# Nanobody variants against a bacterial DUF2173 domain-containing protein

Target, a DUF2173 domain-containing protein: MGLIRDLMAQPGVLAAGEYSYRGDRFSYEGNLTREMARMASIMCRATHMGVHMECDILGVFCPGCGLVPSRGWAVRGPRFSVCVMANFFCILENRDGVMNAVLKCMHESLDEVAIDMV

Starting nanobody, numbered sequentially along the chain: QWQLVESGGGLVQAGGSLRLSCTASGFTFSPFKMGWYRQTAGNEREWVAFINSRGKTYYADSVKGRFTISRDNAKNTVYLQMNSLKPEDTAVYYCATNILSRDGYTEYWGQGTPVTVSS

In silico complex, binder last:
């Protein structure tokens, strides 16, 4: 039913969460301490706002570039990656196929939602 | 000192059943997702099943309908009931969990319990 539940069903997903657009609350599932989940929510929200602004600027510069409107972003670390779409974040292992499965799951769940990711 | 210890493996004929147990010591696993993995000779470990802290279960396609994962938080133990076993289920089975905290990422793996399914 919910996106967090569907993400947590994917092998290689450590945790998934949702932050409020106002930044005043969050929820999550997974093997992530609540302190870490709060920090992840804050940082993902801040980064998402920056990515949105950068993509708006790119859209003025290059109206047909295919990057605007942005659907989300990811950061790839040495063991884990963070993937954000809309107001959801997912922490996943860098194993083959995990990122693609997560992206597919997030795209399918969020296709009916506004693509403006604030 | 955090440890996971598997037990219950052995030799069984195809079509048979086994129940694996994994007991945690040195920590309480009740807030964590727990998983079973298996490894055949010369291959990478593959995921088999996991169970979240609220008891929701998930299975790899290759075992769905035949294997059942469960947990007993009071005994700090997770189980894998394996039914309708096939020779391709032959592997060393591991239970595992992990956590990401401010102190970093930590994996906890058991020593493994071998399962052999004869034809």
């Amino acid at each position: 039913m919910g996106l967090i539940r569907d993400l947590m069903a994917q092998p290689g997903v450590l945790a998934a969460g949702e932050y409020s657009y106002r930044g005043d609350r969050f929820s999550y599932e997974g093997n992530l301490t609540r302190e870490m989940a709060r920090m992840a929510s804050i940082m993902c929200r801040a980064t998402h706002m920056g990515v949105h602004m950068e993509c708006d600027i790119l859209g003025v510069f290059c109206p047909g570039c295919g990057l605007v409107p942005s659907r989300g972003w990811a950061v790839r670390g040495p063991r884990f990656s963070v993937c954000v779409m809309a107001n959801f974040f997912c922490i996943l292992e860098n194993r083959d196929g995990v990122m693609n499965a997560v992206l597919k799951c997030m795209h399918e769940s969020l296709d009916e939602v506004a693509i403006d990711m604030v | 000192q955090w440890q996971l210890v598997e037990s219950g493996g052995g030799l069984v004929q195809a079509g048979g059943s086994l129940r694996l147990s994994c007991t945690a010591s040195g920590f309480t696993f009740s807030p964590f997702k727990m998983g079973w993995y298996r490894q055949t000779a010369g291959n990478e470990r593959e995921w088999v099943a996991f169970i979240n802290s609220r008891g929701k279960t998930y299975y790899a396609d290759s075992v769905k309908g035949r294997f059942t994962i469960s947990r007993d938080n009071a005994k700090n133990t997770v189980y894998l009931q394996m039914n309708s076993l096939k020779p391709e289920d032959t592997a060393v089975y591991y239970c595992a969990t992990n956590i990401l905290s401010r102190d970093g990422y930590t994996e906890y793996w058991g020593q493994g319990t071998p399962v052999t399914v004869s034809s």

All structures and binding effects here are computed rather than measured, and may be mistaken.

## 1. L100F

L100F, in the binder's CDR3, ranks worse than the starting design. It replaces a branched aliphatic side chain with a larger aromatic one. Neither design is placed reliably on the target, so contacts cannot explain the difference.

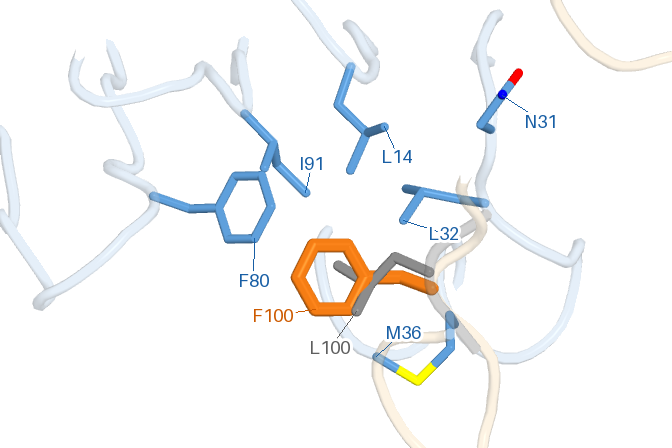
L100F, with the old side chain in gray, the new one in orange, and target residues including Leu14, Leu32 and Met36 in blue. Each close-up shows one of several predicted models, with close polar atoms joined by dashes; the text follows the consensus of the predictions, so the two can differ.

## 2. L100D and Y105F

Together, L100D and Y105F are expected to reduce affinity. CDR3 gains a negative charge and loses a hydroxyl, but the binding mode remains uncertain and the two effects cannot be separated. The starting design stays the incumbent.

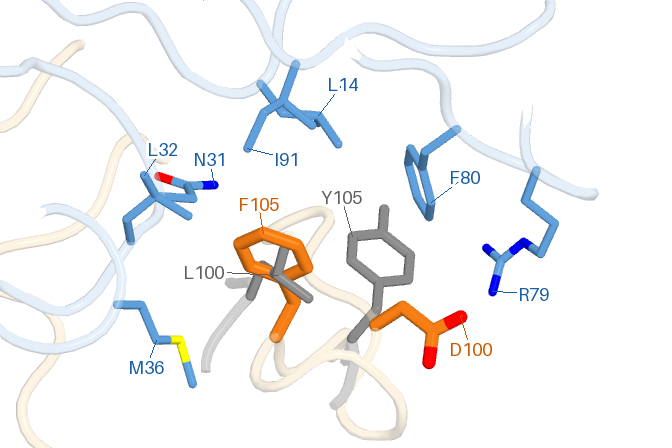
L100D and Y105F with target Leu14, Leu32, Met36, Arg79 and Phe80.

## 3. K56D

K56D, in CDR2, is predicted to strengthen binding greatly. The nanobody now takes up a defined position, with its Asp56 forming a salt bridge to target Arg5. The lysine was probably repelled by that helical arginine, so reversing the charge would turn a penalty into an attraction. This variant becomes the incumbent.

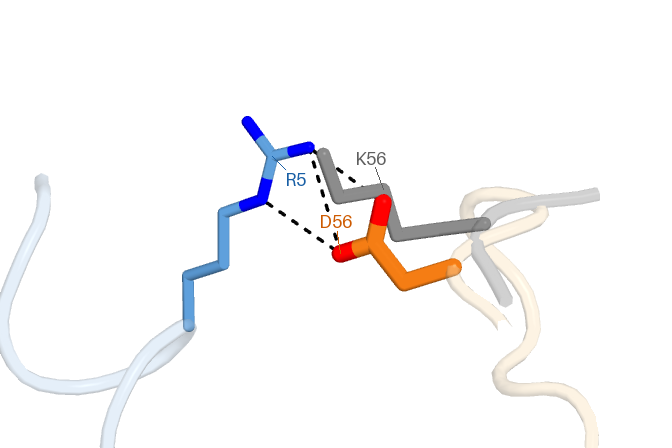
K56D with target Arg5.

## 4. T97F and L100N

The CDR3 pair T97F and L100N ranks worse than the incumbent. Binder Thr97 hydrogen-bonds to target Asn31, whereas phenylalanine only rests against it. Binder Leu100 sits against target Leu14, Leu32 and Met36; asparagine retains only Leu14 of these, although the backbone hydrogen bonds to target Asn31 and Thr33 survive. Either the lost polar bond or the thinner hydrophobic packing could be responsible.

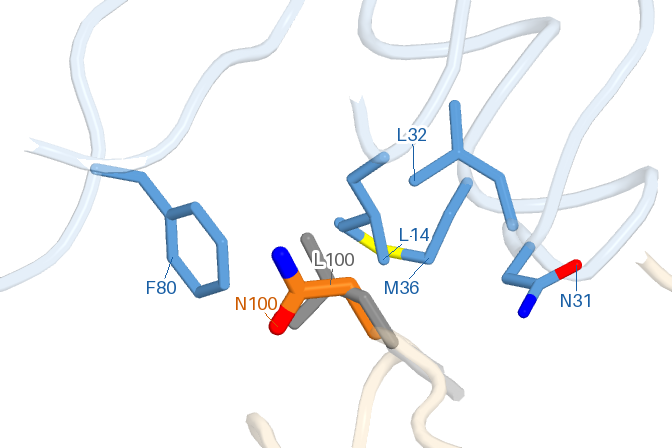
L100N with target Leu14, Asn31, Leu32, Met36 and Phe80.

## 5. S53R

S53R is predicted to diminish binding. The CDR2 serine only grazes target Glu29, while arginine forms a salt bridge with it and a hydrogen bond to the backbone of target Tyr28. However, binder Arg54, Ser101 and Arg102 lose their packing against target Arg5, Thr33 and Glu35, respectively. Accommodating the long side chain may shift the nanobody enough to outweigh the local gains.

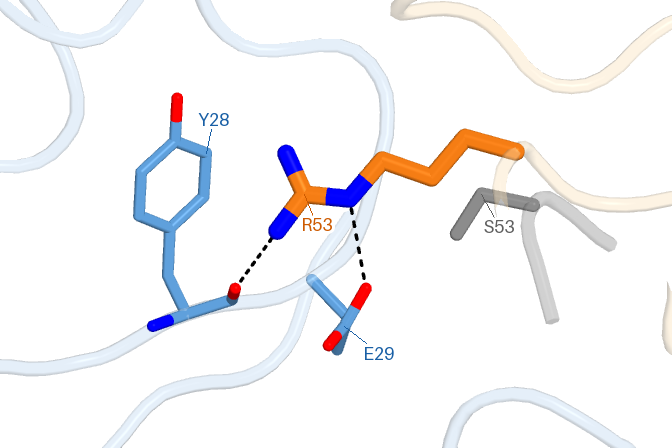
S53R with target Tyr28 and Glu29.

## 6. I99M

The CDR3 change I99M is expected to enhance affinity. Isoleucine hardly reaches target Asn31 and Thr33, but methionine settles against Thr33, plausibly because it is longer and more flexible. Elsewhere, binder Lys33 gains a hydrogen bond to the backbone of target Met8 and binder Phe50 meets target Ala9, while binder Arg54 loses its packing against target Glu29. Met99 is carried forward with Asp56.

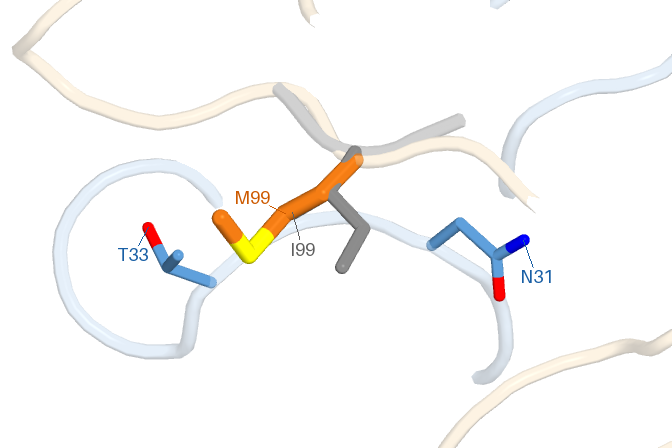
I99M with target Asn31 and Thr33.

## 7. K33S and R54D

Combining K33S in CDR1 with R54D in CDR2 ranks far worse. In the incumbent, Lys33 donates hydrogen bonds to the backbone of target Met8 and Val13, and Arg54 forms a salt bridge with target Glu29 despite lying near the positive target Arg5. The variant has no dependable binding mode. Serine is probably too short to replace the lysine, and aspartate may repel Glu29, but neither change is tested alone.

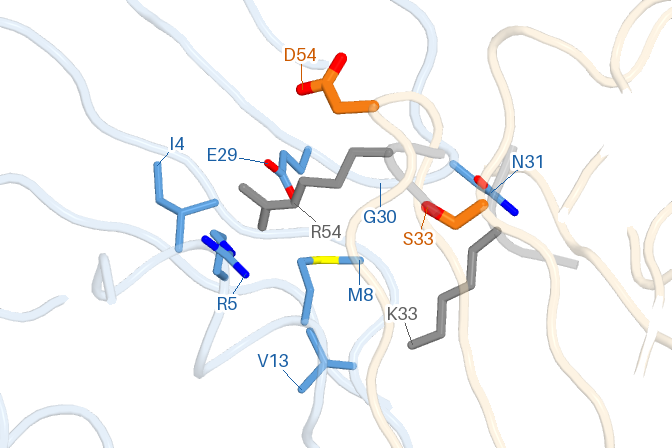
K33S and R54D with target Arg5, Met8, Val13, Glu29 and Asn31.

## 8. L100S

L100S is predicted to weaken binding sharply. With a small polar side chain replacing the leucine that covers target Leu14, Leu32 and Met36, the nanobody can no longer be positioned with confidence. As this is the only change, it suggests that filling this hydrophobic patch anchors CDR3.

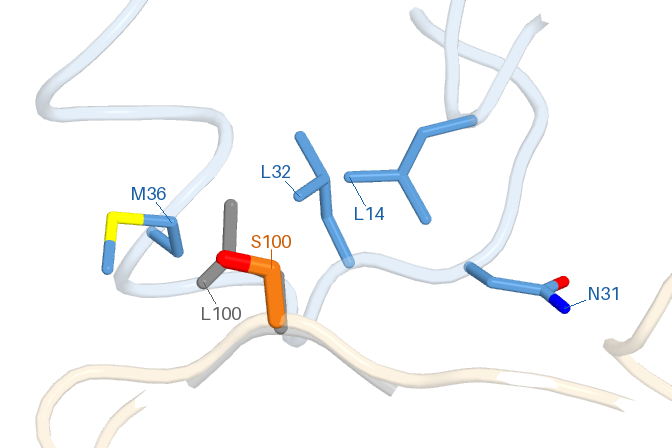
L100S with target Leu14, Asn31, Leu32 and Met36.

## 9. R54F and L100I

The variant with R54F and L100I is expected to reduce affinity. Binder Phe54 lies against target Arg5, Met8 and Glu29, removing the like-charge pairing with Arg5 but also the salt bridge to Glu29. Binder Ile100 keeps target Leu14 and Leu32 and exchanges Met36 for Phe80. Contacts also lapse elsewhere, including binder Phe50 with target Ala9. The cost could come from either change.

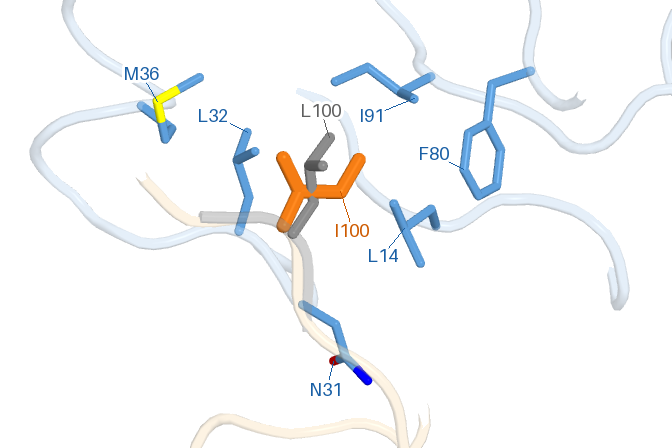
L100I with target Leu14, Leu32, Met36 and Phe80.

## 10. F32Y

F32Y, in CDR1, ranks about level with the incumbent and is not adopted. Both rings lean on target Asn31, and the added hydroxyl finds no partner on the target. Binder Arg54 regains packing against target Glu29, while binder Lys33 loses its hydrogen bond to target Met8. The position appears to accept either aromatic residue.

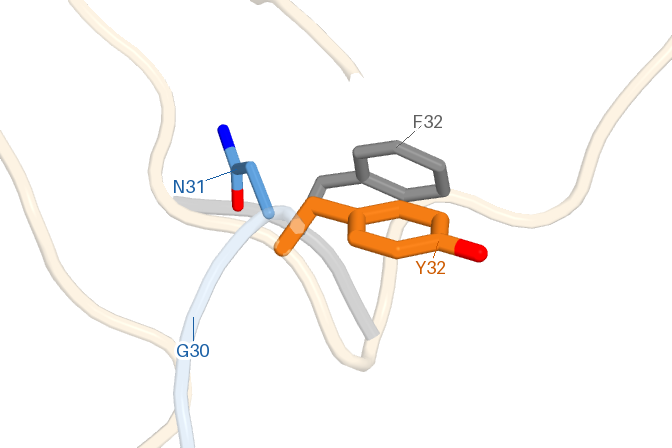
F32Y with target Gly30 and Asn31.

## 11. L100V

L100V is predicted to diminish binding greatly. Valine preserves the backbone hydrogen bonds and still touches target Leu14 and Leu32, but falls short of Met36. Binder Arg102 also stops packing against target Glu35. Hydrophobic character alone seems insufficient here, and the patch probably needs the reach and shape of leucine.

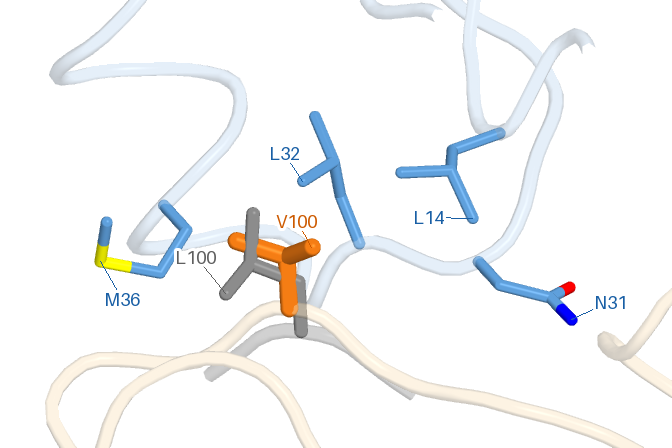
L100V with target Leu14, Asn31, Leu32 and Met36.

## 12. Y58F

The CDR2 change Y58F ranks worse. With or without its hydroxyl, the ring rests on target Ala9. Binder Lys33 loses its hydrogen bond to the backbone of target Met8, but that also happens with F32Y at no evident cost, so the contacts leave this outcome largely unexplained.

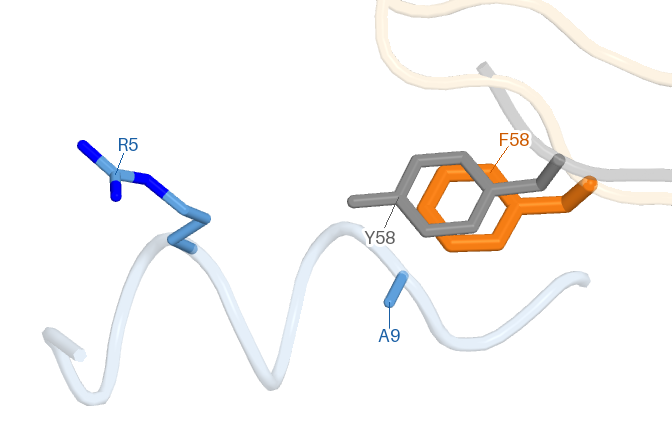
Y58F with target Arg5 and Ala9.

## 13. N52T and Y58N

N52T and Y58N together are predicted to boost binding substantially. At binder position 52, a hydrogen bond to target Glu29 gives way to threonine packing against target Met8. At position 58, ring contact with target Ala9 gives way to a hydrogen bond from asparagine to that residue's backbone.

Binder Lys33, Arg54 and Asp56 also gain packing against target Met8, Glu29 and Arg5, respectively. CDR2 seems to seat more closely on the target helix, though the credit cannot be divided between the changes. Both enter the incumbent.

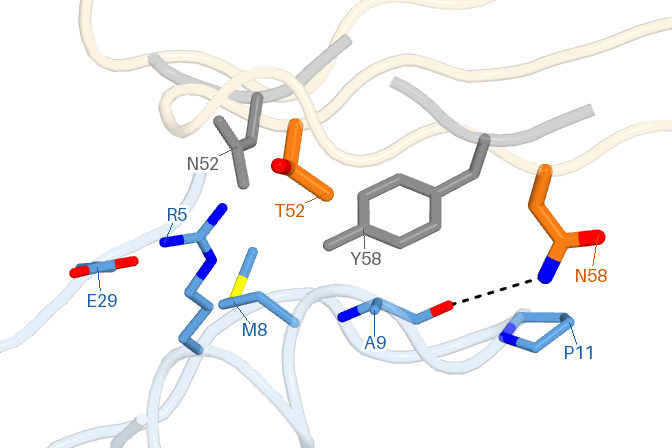
N52T and Y58N with target Arg5, Met8, Ala9, Pro11 and Glu29.

## 14. Y105K

Y105K, in CDR3, ranks far worse than the new incumbent. Tyrosine lies against target Arg79 and Phe80, whereas lysine finds no lasting contact, perhaps because it lacks a flat ring and shares the arginine's charge. The loop's other contacts shift too: binder Asn98 and Thr106 gain hydrogen bonds to target Glu93 and Arg79, but Asn98 loses one to target Asn31, and binder Leu100 loses its backbone bond to target Thr33.

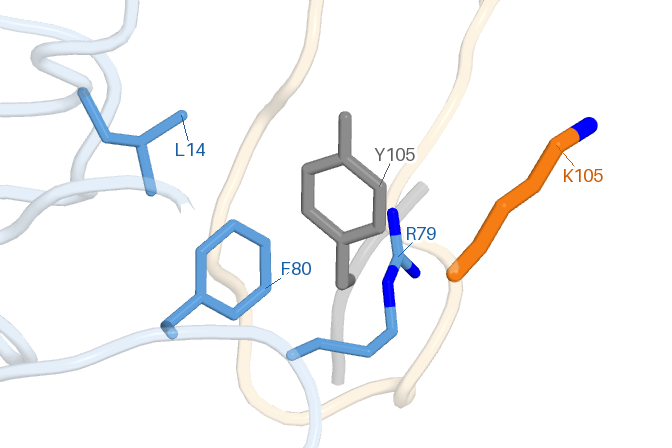
Y105K with target Leu14, Arg79 and Phe80.

## 15. T52Q and R102K

Pairing T52Q with R102K is expected to reduce affinity considerably. Binder Gln52 still contacts target Met8, and Lys102 in CDR3 keeps both the packing and the salt bridge with target Glu35. However, binder Asn58 trades its hydrogen bond to target Ala9 for simple contact, and binder Arg54 no longer rests on target Arg5. The longer glutamine may displace CDR2, but the changes are not separated, and the contacts hardly account for so large a drop.

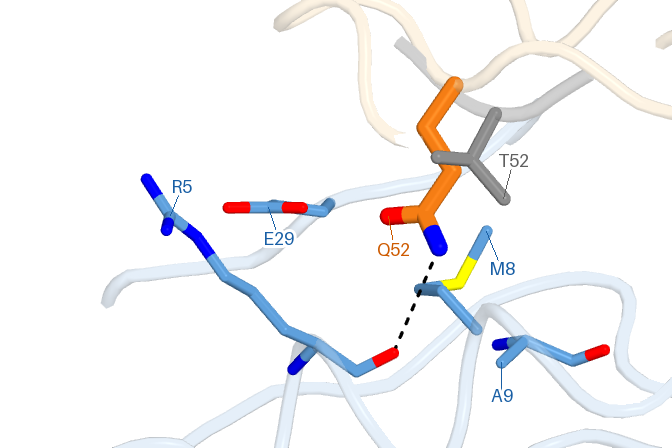
T52Q with target Arg5, Met8, Ala9 and Glu29.

## 16. K33R and L100N

K33R with L100N is predicted to weaken binding severely. The incumbent's Lys33 hydrogen-bonds to the backbone of target Met8, Gln10 and Val13, and its Leu100 covers the hydrophobic patch. The variant has no reliable placement. Arginine's broad tip may not fit where the lysine amine does, and asparagine is a poor match for a nonpolar surface, so either or both could contribute.

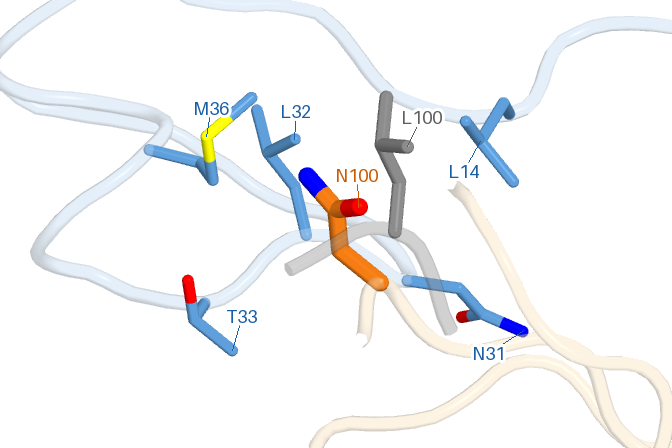
L100N, laid onto the incumbent's pose, with target Leu14, Asn31, Leu32, Thr33 and Met36.

## Final design and target preferences

The best design carries N52T, K56D, Y58N and I99M. It ranks far better than the start, and its interface is predicted with confidence.

Final sequence: QWQLVESGGGLVQAGGSLRLSCTASGFTFSPFKMGWYRQTAGNEREWVAFITSRGDTNYADSVKGRFTISRDNAKNTVYLQMNSLKPEDTAVYYCATNMLSRDGYTEYWGQGTPVTVSS

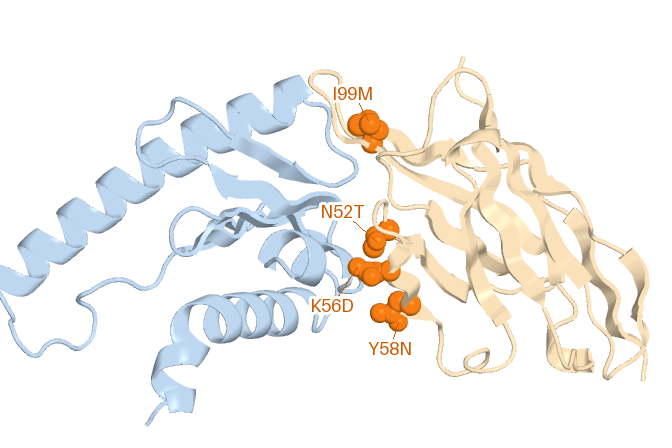
The final complex, with the target in pale blue, the binder in pale orange and side chains that differ from the start as orange spheres.

In CDR3, the predictions favor leucine at 100, with its side chain on target Leu14, Leu32 and Met36 and its backbone paired with target Asn31 and Thr33. They also favor methionine at 99 against target Thr33 and tyrosine at 105 against target Arg79 and Phe80. Binder Thr97 and Asn98 supply hydrogen bonds to target Asn31, and binder Arg102 a positive partner for target Glu35.

In CDR1 and CDR2, they favor an acidic residue at 56 facing target Arg5, and compact Thr52 and Asn58 together beside target Met8 and Ala9. The best design retains Lys33 for the target's backbone carbonyls, Phe50 over target Ala9 to Pro11, and Arg54 for target Glu29. Binder position 32 takes phenylalanine or tyrosine.

The predictions argue against serine or valine at 100, lysine at 56 or 105, arginine at 53 and phenylalanine at 58. Every variant that replaces Leu100 ranks lower. So does every variant that replaces Lys33 or Arg54, although that evidence comes only from paired changes.